Biochemist: The target is a kinase from Streptomyces, possibly just one domain of it, and the binder is a 63-residue minibinder.

Target sequence: MAVVAGAGGGPDVAVLVGLQAAGKSTFYAQCLSDRYELVSKDLFPRGARNKQARQMRLVAEHLAAGRAVAVDNTNPSPQEWGPLVEAAHAHGATATAYWFPPDVAGSLRRNAAREGRDRVPDVGVLATCERLRRPSAADGFDAVHEVRFDGRGGFTVRP

Starting binder: MSEFSEEERKLMEELLEYARRRGVDDEDIEDLEGALKYYLRRGKDKEEMIKDFEELVRWLLGE

Here is the predicted structure of the unmutated complex.
């Protein structure tokens, strides 16, 4: 069965939530990319200003065009996901959280294997972990899924 | 009751203001603050904290 776009037949905003190197971008590529446009602050120039405003404009543009959108950032807390939930609902869309449970050692290991500037300093991963919260229906999400590596290059997704 | 001492709060304010002067965007300041709190909560060495803070600032600026 296809994932249902918004309660009123509108699109979905998929909010990926988790540490750096938790598998979010791979999950998007494997599981969401055929149905969801991608918005990620990592695609903006590092050092760019007003990244939040750019993100929200892109999200709004996709939703206005009836397109589902996945937001691929760490999105660690209500401060980050709150505006996304609000934007989804303002456009008649649903908001779906994809929660990547923290595996700090795994994230540090995978991040350390990254080349050059793609590698976040370890303190960045640890700082994100300090802020990271599990999203819930109380946060306004219409659905929350837990995503884990399946050990075979893919993912399990649980409601 | 304050989680951090006056000295700790002042140090954090000074480091974050330094990052703002370097041009770090407001939304990235929260990641920097999180990094400082991580070190202070665990009683880690302040010299190491400042070194790692500087590394993260340079990374955020694309340097």
């Amino acid at each position: 069965m296809a994932v249902v776009a918004g309660a009123g037949g509108g699109p979905d905003v998929a909010v990926l939530v988790g540490l750096q190197a938790a598998g979010k971008s791979t999950f998007y590529a494997q599981c969401l990319s055929d149905r969801y446009e991608l918005v990620s602050k990592d695609l903006f120039p590092r050092g760019a200003r007003n990244k939040q405003a750019r993100q929200m404009r892109l999200v709004a543009e996709h939703l206005a065009a009836g397109r589902a959108v996945a937001v691929d950032n760490t999105n660690p807390s209500p401060q980050e996901w709150g505006p996304l939930v609000e934007a989804a609902h303002a456009h008649g869309a649903t908001a779906t959280a994809y929660w990547f449970p923290p595996d700090v050692a795994g994230s540090l290991r995978r991040n350390a294997a990254r080349e050059g500037r793609d590698r976040v300093p370890d303190v960045g991963v640890l700082a994100t972990c300090e802020r990271l919260r599990r999203p819930s229906a109380a946060d306004g999400f219409d659905a929350v899924h837990e995503v884990r590596f399946d050990g075979r290059g893919g993912f399990t997704v649980r409601p | 009751m304050s989680e951090f001492s006056e000295e700790e709060r002042k140090l954090m304010e000074e480091l974050l203001e330094y990052a703002r002067r370097r041009g770090v965007d407001d939304e990235d300041i929260e990641d920097l603050e999180g990094a400082l709190k991580y070190y202070l909560r665990r009683g880690k060495d302040k010299e190491e904290m400042i070194k790692d803070f500087e590394e993260l600032v340079r990374w955020l600026l694309g340097e």

What is the site like?

Structural biologist: It spans helices and loops of the target. A largely nonpolar stretch from Val120 to Ala127 is flanked by charged residues, including Lys41, Arg46, Glu130 and Arg131. The binder meets it with its second and third helices. All structures and effects on binding here are a model's predictions, not measurements.

Biochemist: The starting design is the running best for now. In the first round, how does W59Y change predicted binding?

Structural biologist: It leaves it as is, so Trp59 stays. On the binder's third helix, tryptophan rests against the target's Arg46, Val120 and Pro121 and hydrogen-bonds to the backbone of Arg117 and Arg119. Tyrosine keeps the packing and trades those bonds for a backbone bond to Arg46. Nearby, the binder's Leu56 loses Pro121 and its Gly62 loses Arg117.

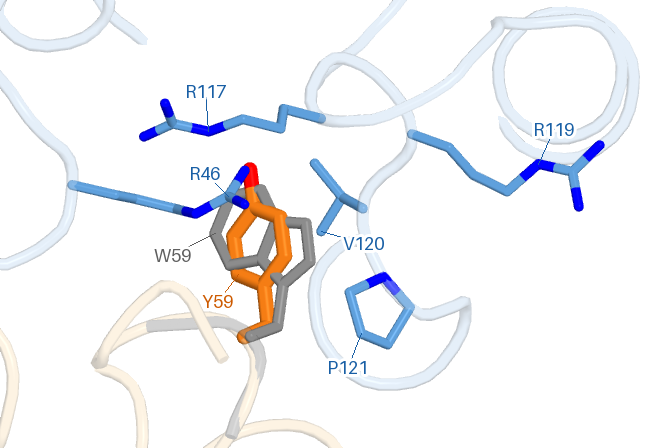
W59Y beside the target's Arg46, Arg117, Arg119, Val120 and Pro121, with the old side chain gray, the new one orange and target residues blue. Dashes in these pictures mark polar contacts in a single prediction; the text follows the consensus of the predictions, so the two can differ.

Biochemist: Is predicted binding better or worse with D28S?

Structural biologist: Neither; it looks about equal. At this second-helix position, neither aspartate nor serine keeps a steady contact with the target. Asp28 stays.

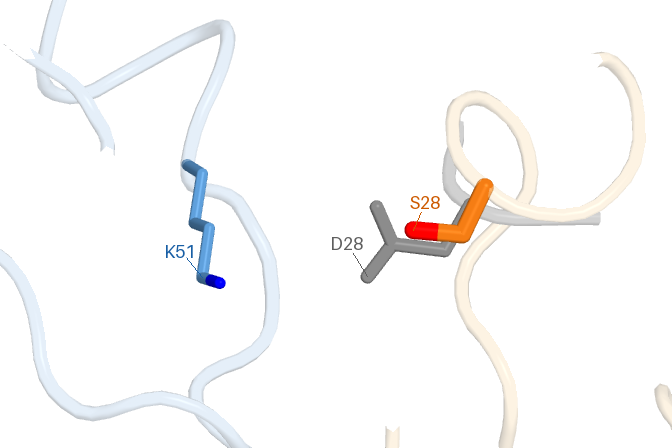
D28S near the target's Lys51.

Biochemist: Is the W59D version a better binder than the running best?

Structural biologist: No, they're predicted to be on par. Aspartate gives up the ring's contacts and only grazes the target's Pro121 and Asp122. But the binder adopts a different pose, so the tie doesn't show that the original pose can spare the ring. Trp59 stays.

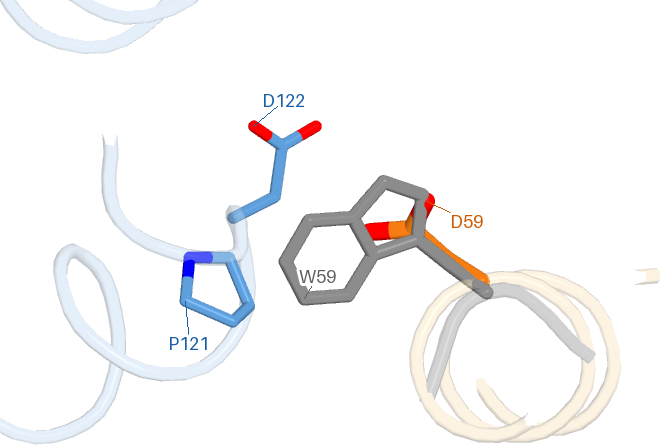
W59D near the target's Pro121 and Asp122, with the old binder laid onto the new pose.

Biochemist: What does E30V do to binding?

Structural biologist: It boosts predicted binding greatly and becomes the running best. Glu30, on the second helix, hydrogen-bonded to the target's Gln79 and formed a salt bridge with Arg131, but sat near the like-charged Glu80. Valine packs against Arg131 instead, and removing the repulsion probably helps. The binder's Gly23 and Asp25 also gain contacts with the target's Arg49 and Asn50, while its Gly62 loses the bond to Arg117.

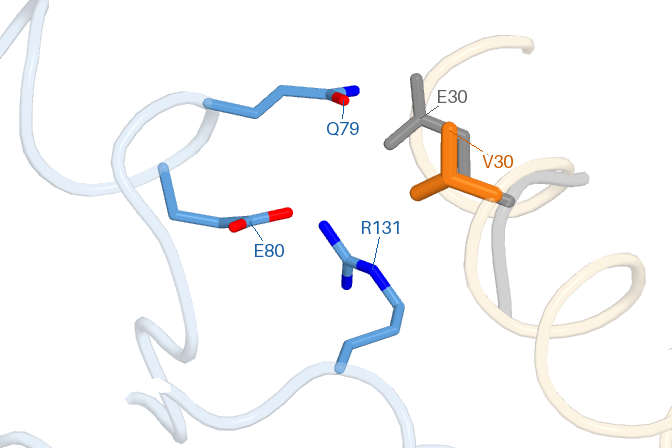
E30V beside the target's Gln79, Glu80 and Arg131.

Biochemist: Does R42I leave binding better or worse?

Structural biologist: Far worse in the prediction, so Arg42 stays. From the second helix it makes a salt bridge with the target's Glu130. With isoleucine, which is short and uncharged, the binder can't be placed reliably, suggesting that this charge pair helps anchor it.

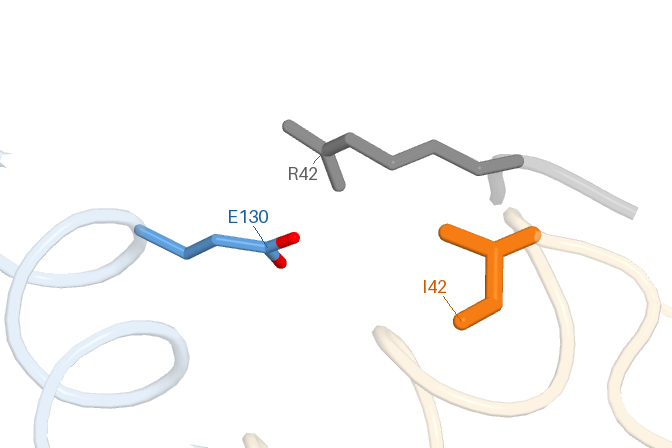
R42I beside the target's Glu130.

Biochemist: Does D52T make a better binder?

Structural biologist: No, it's predicted to be a much poorer one. Asp52, on the binder's third helix, lies against the target's Val123; with threonine no dependable pose emerges. That contact alone doesn't explain so large a loss. Aspartate stays.

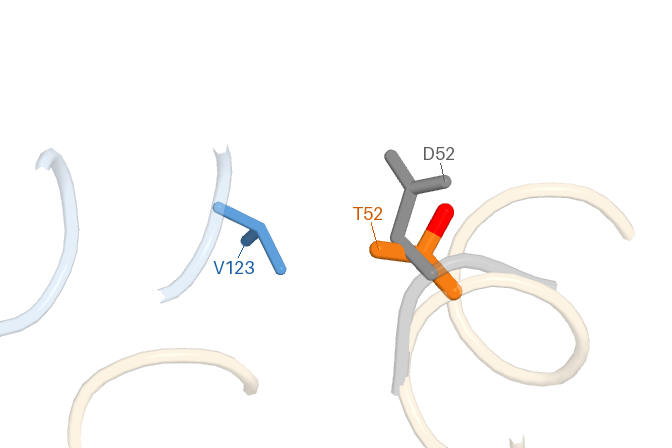
D52T beside the target's Val123.

Biochemist: How does W59Y change binding now that Val30 is in place?

Structural biologist: It leaves predicted binding as is. Tyrosine covers the target's Arg46, Val120 and Pro121 as tryptophan does, and a backbone bond to Arg46 replaces the one to Arg119. The exchange seems even, and Trp59 remains.

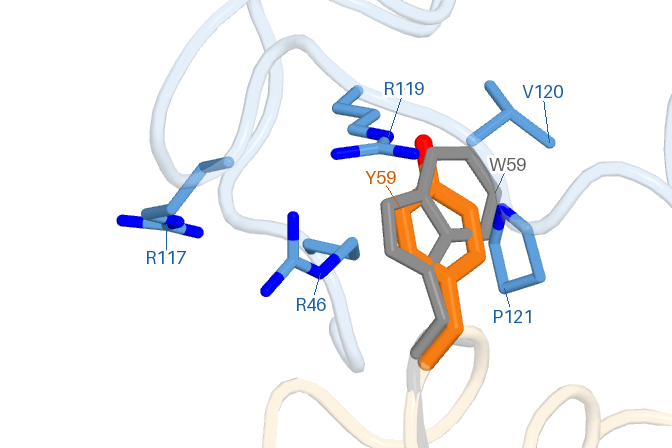
W59Y among the target's Arg46, Arg117, Arg119, Val120 and Pro121.

Biochemist: Better or worse with G34A?

Structural biologist: Better, by the prediction, and it becomes the running best. Gly34, on the second helix, hardly reached the target's Ala127 and Glu130. Alanine's methyl group packs against Ala127 and Arg131, probably filling a small gap. Alanine also tends to steady a helix.

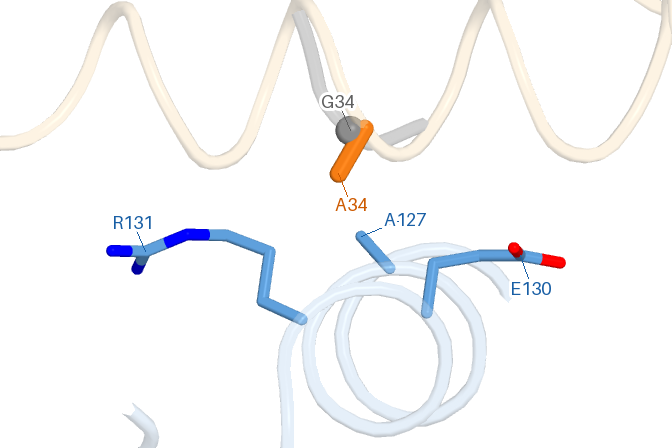
G34A beside the target's Ala127, Glu130 and Arg131.

Biochemist: With Ala34 added, is the W59Y version a better binder?

Structural biologist: No, their computed binding is on par. Tyrosine drops the hydrogen bonds to the backbone of the target's Arg117 and Arg119, keeps Val120 and Pro121, and adds packing on Arg46. Trp59 is retained.

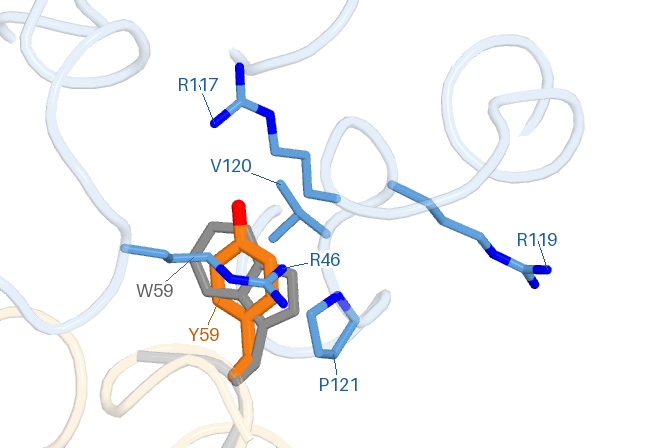
W59Y with the target's Arg46, Arg117, Arg119, Val120 and Pro121.

Biochemist: How does A35L affect binding?

Structural biologist: It erodes predicted binding, so it isn't kept. Ala35, on the second helix, just brushes the target's Val123 and Ala127. Leucine does pack against Val123, but the binder's Tyr39 and Leu56 lose that residue, and Leu56 loses Pro121 too. The added bulk seems to prop the surfaces apart.

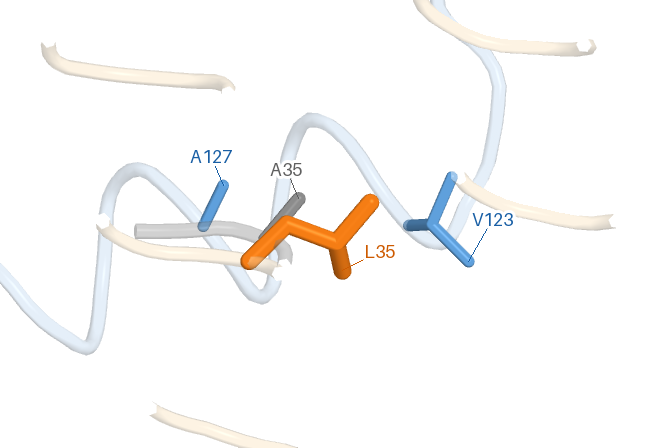
A35L beside the target's Val123 and Ala127.

Biochemist: Is L56R better or worse than the running best?

Structural biologist: Far worse, as modelled. Leu56, on the third helix, nestles against the target's Pro121, Val123 and Gly124. With arginine the pose becomes uncertain, presumably because a long, charged side chain fits this nonpolar patch badly. Leucine stays.

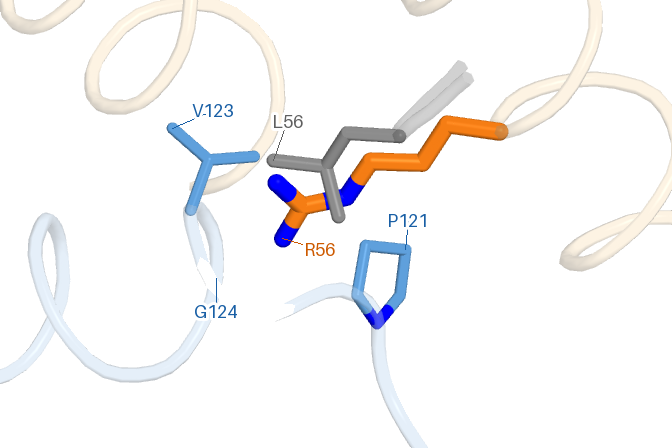
L56R beside the target's Pro121, Val123 and Gly124.

Biochemist: Is the A35G version a better binder?

Structural biologist: Yes, it's predicted to be the better binder, and it becomes the running best. Glycine skims the target's Val123 and Ala127 just as alanine did, so the contacts don't explain the gain. Given leucine's result, my inference is that space is tight and less bulk lets the helix settle.

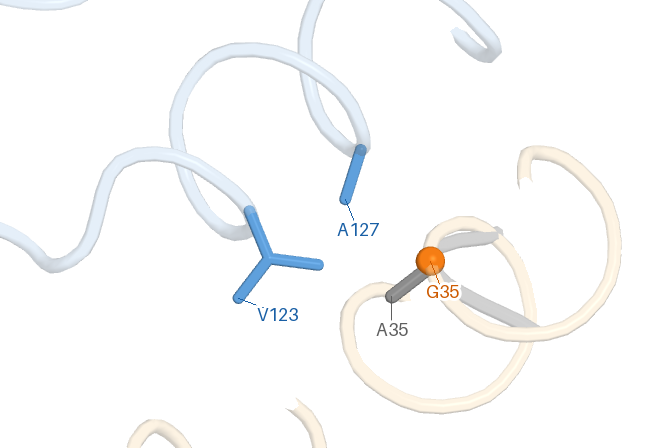
A35G beside the target's Val123 and Ala127.

Biochemist: What does the D25Q substitution do?

Structural biologist: It leaves expected binding as is. In the loop before the binder's second helix, both residues hydrogen-bond to the backbone of the target's Asn50. Glutamine adds packing on Arg49, while the binder's Gly23 loses its bond to that arginine, perhaps cancelling the gain. Asp25 stays.

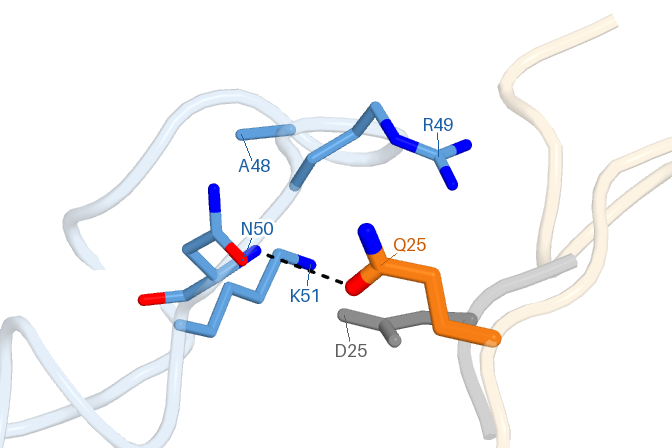
D25Q near the target's Ala48, Arg49, Asn50 and Lys51.

Biochemist: On the design with Gly35, is W59Y better or worse?

Structural biologist: Neither; predicted binding looks about equal. Tyrosine loses the target's Arg117 and Arg119 but still covers Arg46, Val120 and Pro121, and the binder's Asp25 gains a salt bridge with Arg49. Either ring appears to serve, and Trp59 stays.

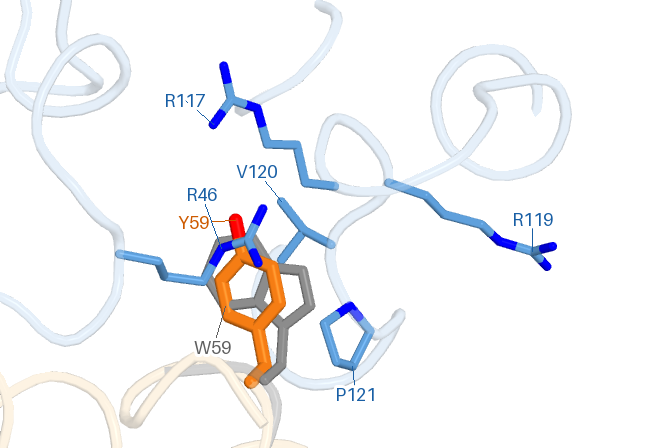
W59Y alongside the target's Arg46, Arg117, Arg119, Val120 and Pro121.

Biochemist: Does S5T give a better binder?

Structural biologist: No, the two are modelled as on par. The position lies in a loop near the binder's N-terminus, where neither residue engages the target steadily. Ser5 stays.

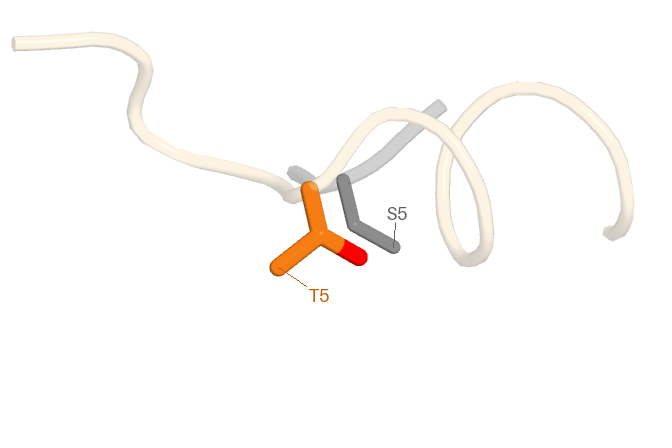
S5T, with no target residue close enough to draw.

Biochemist: How does Y39R change binding?

Structural biologist: It erodes predicted binding. Tyr39, on the second helix, packs against the target's Val123, whereas arginine only glances off Val123 and Leu126. A flat ring probably covers these nonpolar groups better than a flexible, charged chain. Tyrosine stays.

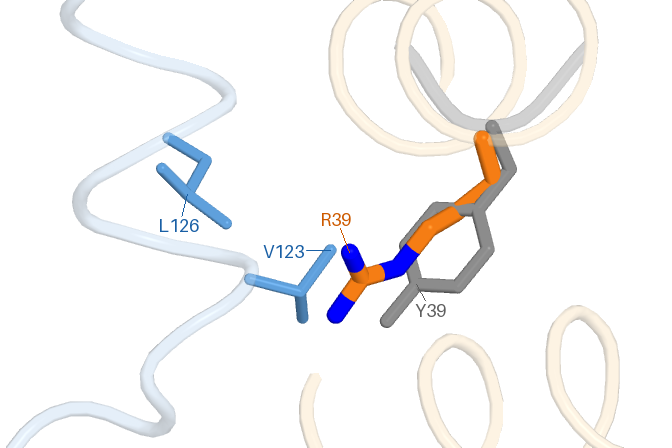
Y39R beside the target's Val123 and Leu126.

Biochemist: Does G35M come out better or worse?

Structural biologist: Far worse for predicted binding, so Gly35 stays. Methionine packs against the target's Val123, which glycine scarcely touches. As with leucine, the extra contact comes with a loss, consistent with too little room for a large side chain.

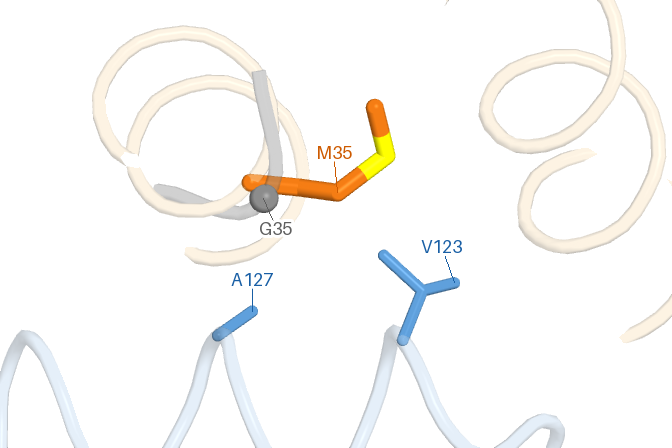
G35M beside the target's Val123 and Ala127.

Biochemist: Is the D52E version a better binder?

Structural biologist: No, it's expected to be poorer. Glutamate keeps the charge and the packing on the target's Val123, so the contacts offer no explanation. Since threonine fared worse still, both aspartate's charge and its short length may matter. Asp52 stays.

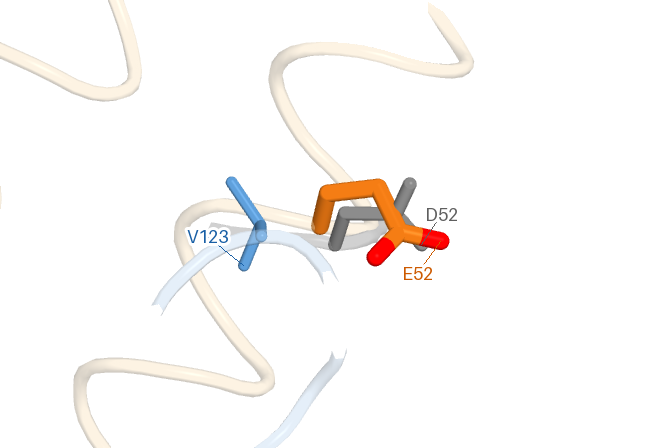
D52E beside the target's Val123.

Biochemist: And how does L56I change binding?

Structural biologist: It erodes predicted binding severely. Leucine fits against the target's Pro121, Val123 and Gly124, but with isoleucine no pose can be trusted. Isoleucine is similarly hydrophobic and branches nearer the backbone, so shape apparently matters here as well as polarity. Leu56 stays.

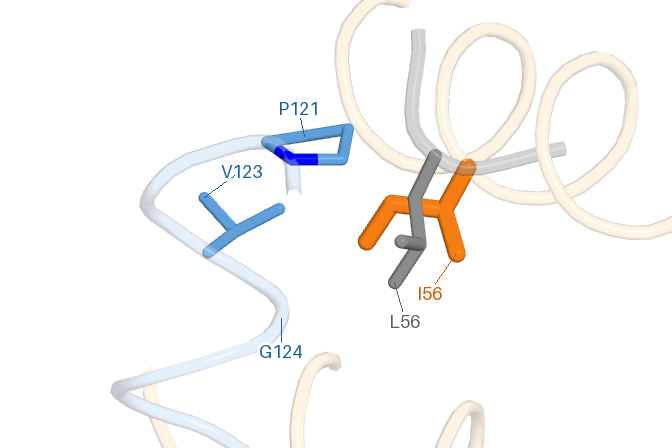
L56I beside the target's Pro121, Val123 and Gly124.

Biochemist: Which design is best overall?

Structural biologist: The one carrying E30V, G34A and A35G. It is predicted to bind far better than the start, with a confidently modelled interface.

Final binder: MSEFSEEERKLMEELLEYARRRGVDDEDIVDLEAGLKYYLRRGKDKEEMIKDFEELVRWLLGE

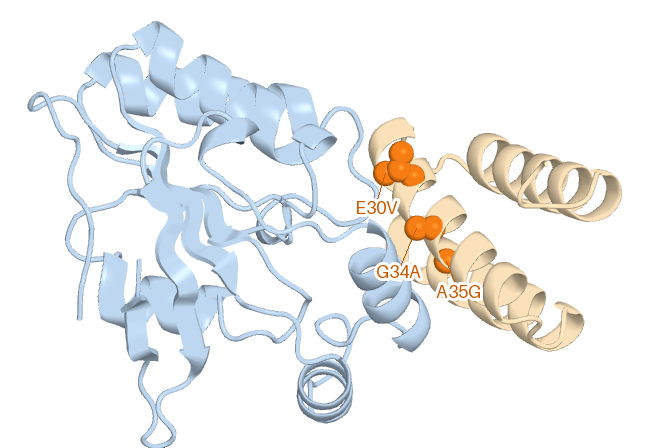
The final complex, with the target pale blue, the binder pale orange and side chains that differ from the start as orange spheres.

Biochemist: What does this target want from a binder?

Structural biologist: The predictions favor a close nonpolar fit around the target's Pro121, Val123 and Ala127. On the binder, that means leucine at 56, tyrosine at 39, aspartate at 52 against Val123, alanine at 34 and glycine at 35. Tryptophan or tyrosine at 59 covers the target's Arg46, Val120 and Pro121.

Around that core they favor complementary charges. The binder's Arg42 pairs with the target's Glu130, and at 30, near the target's Glu80, valine is preferred to glutamate. The binder's Glu27, Asp31 and Arg41 form salt bridges with the target's Lys41, Arg131 and Glu130, respectively, though no round tests them.

What the predictions disfavor on the binder is bulk at 35, arginine at 39 or 56, isoleucine at 42 or 56, and threonine or glutamate at 52. Even a conservative substitution can be costly where the fit appears tight.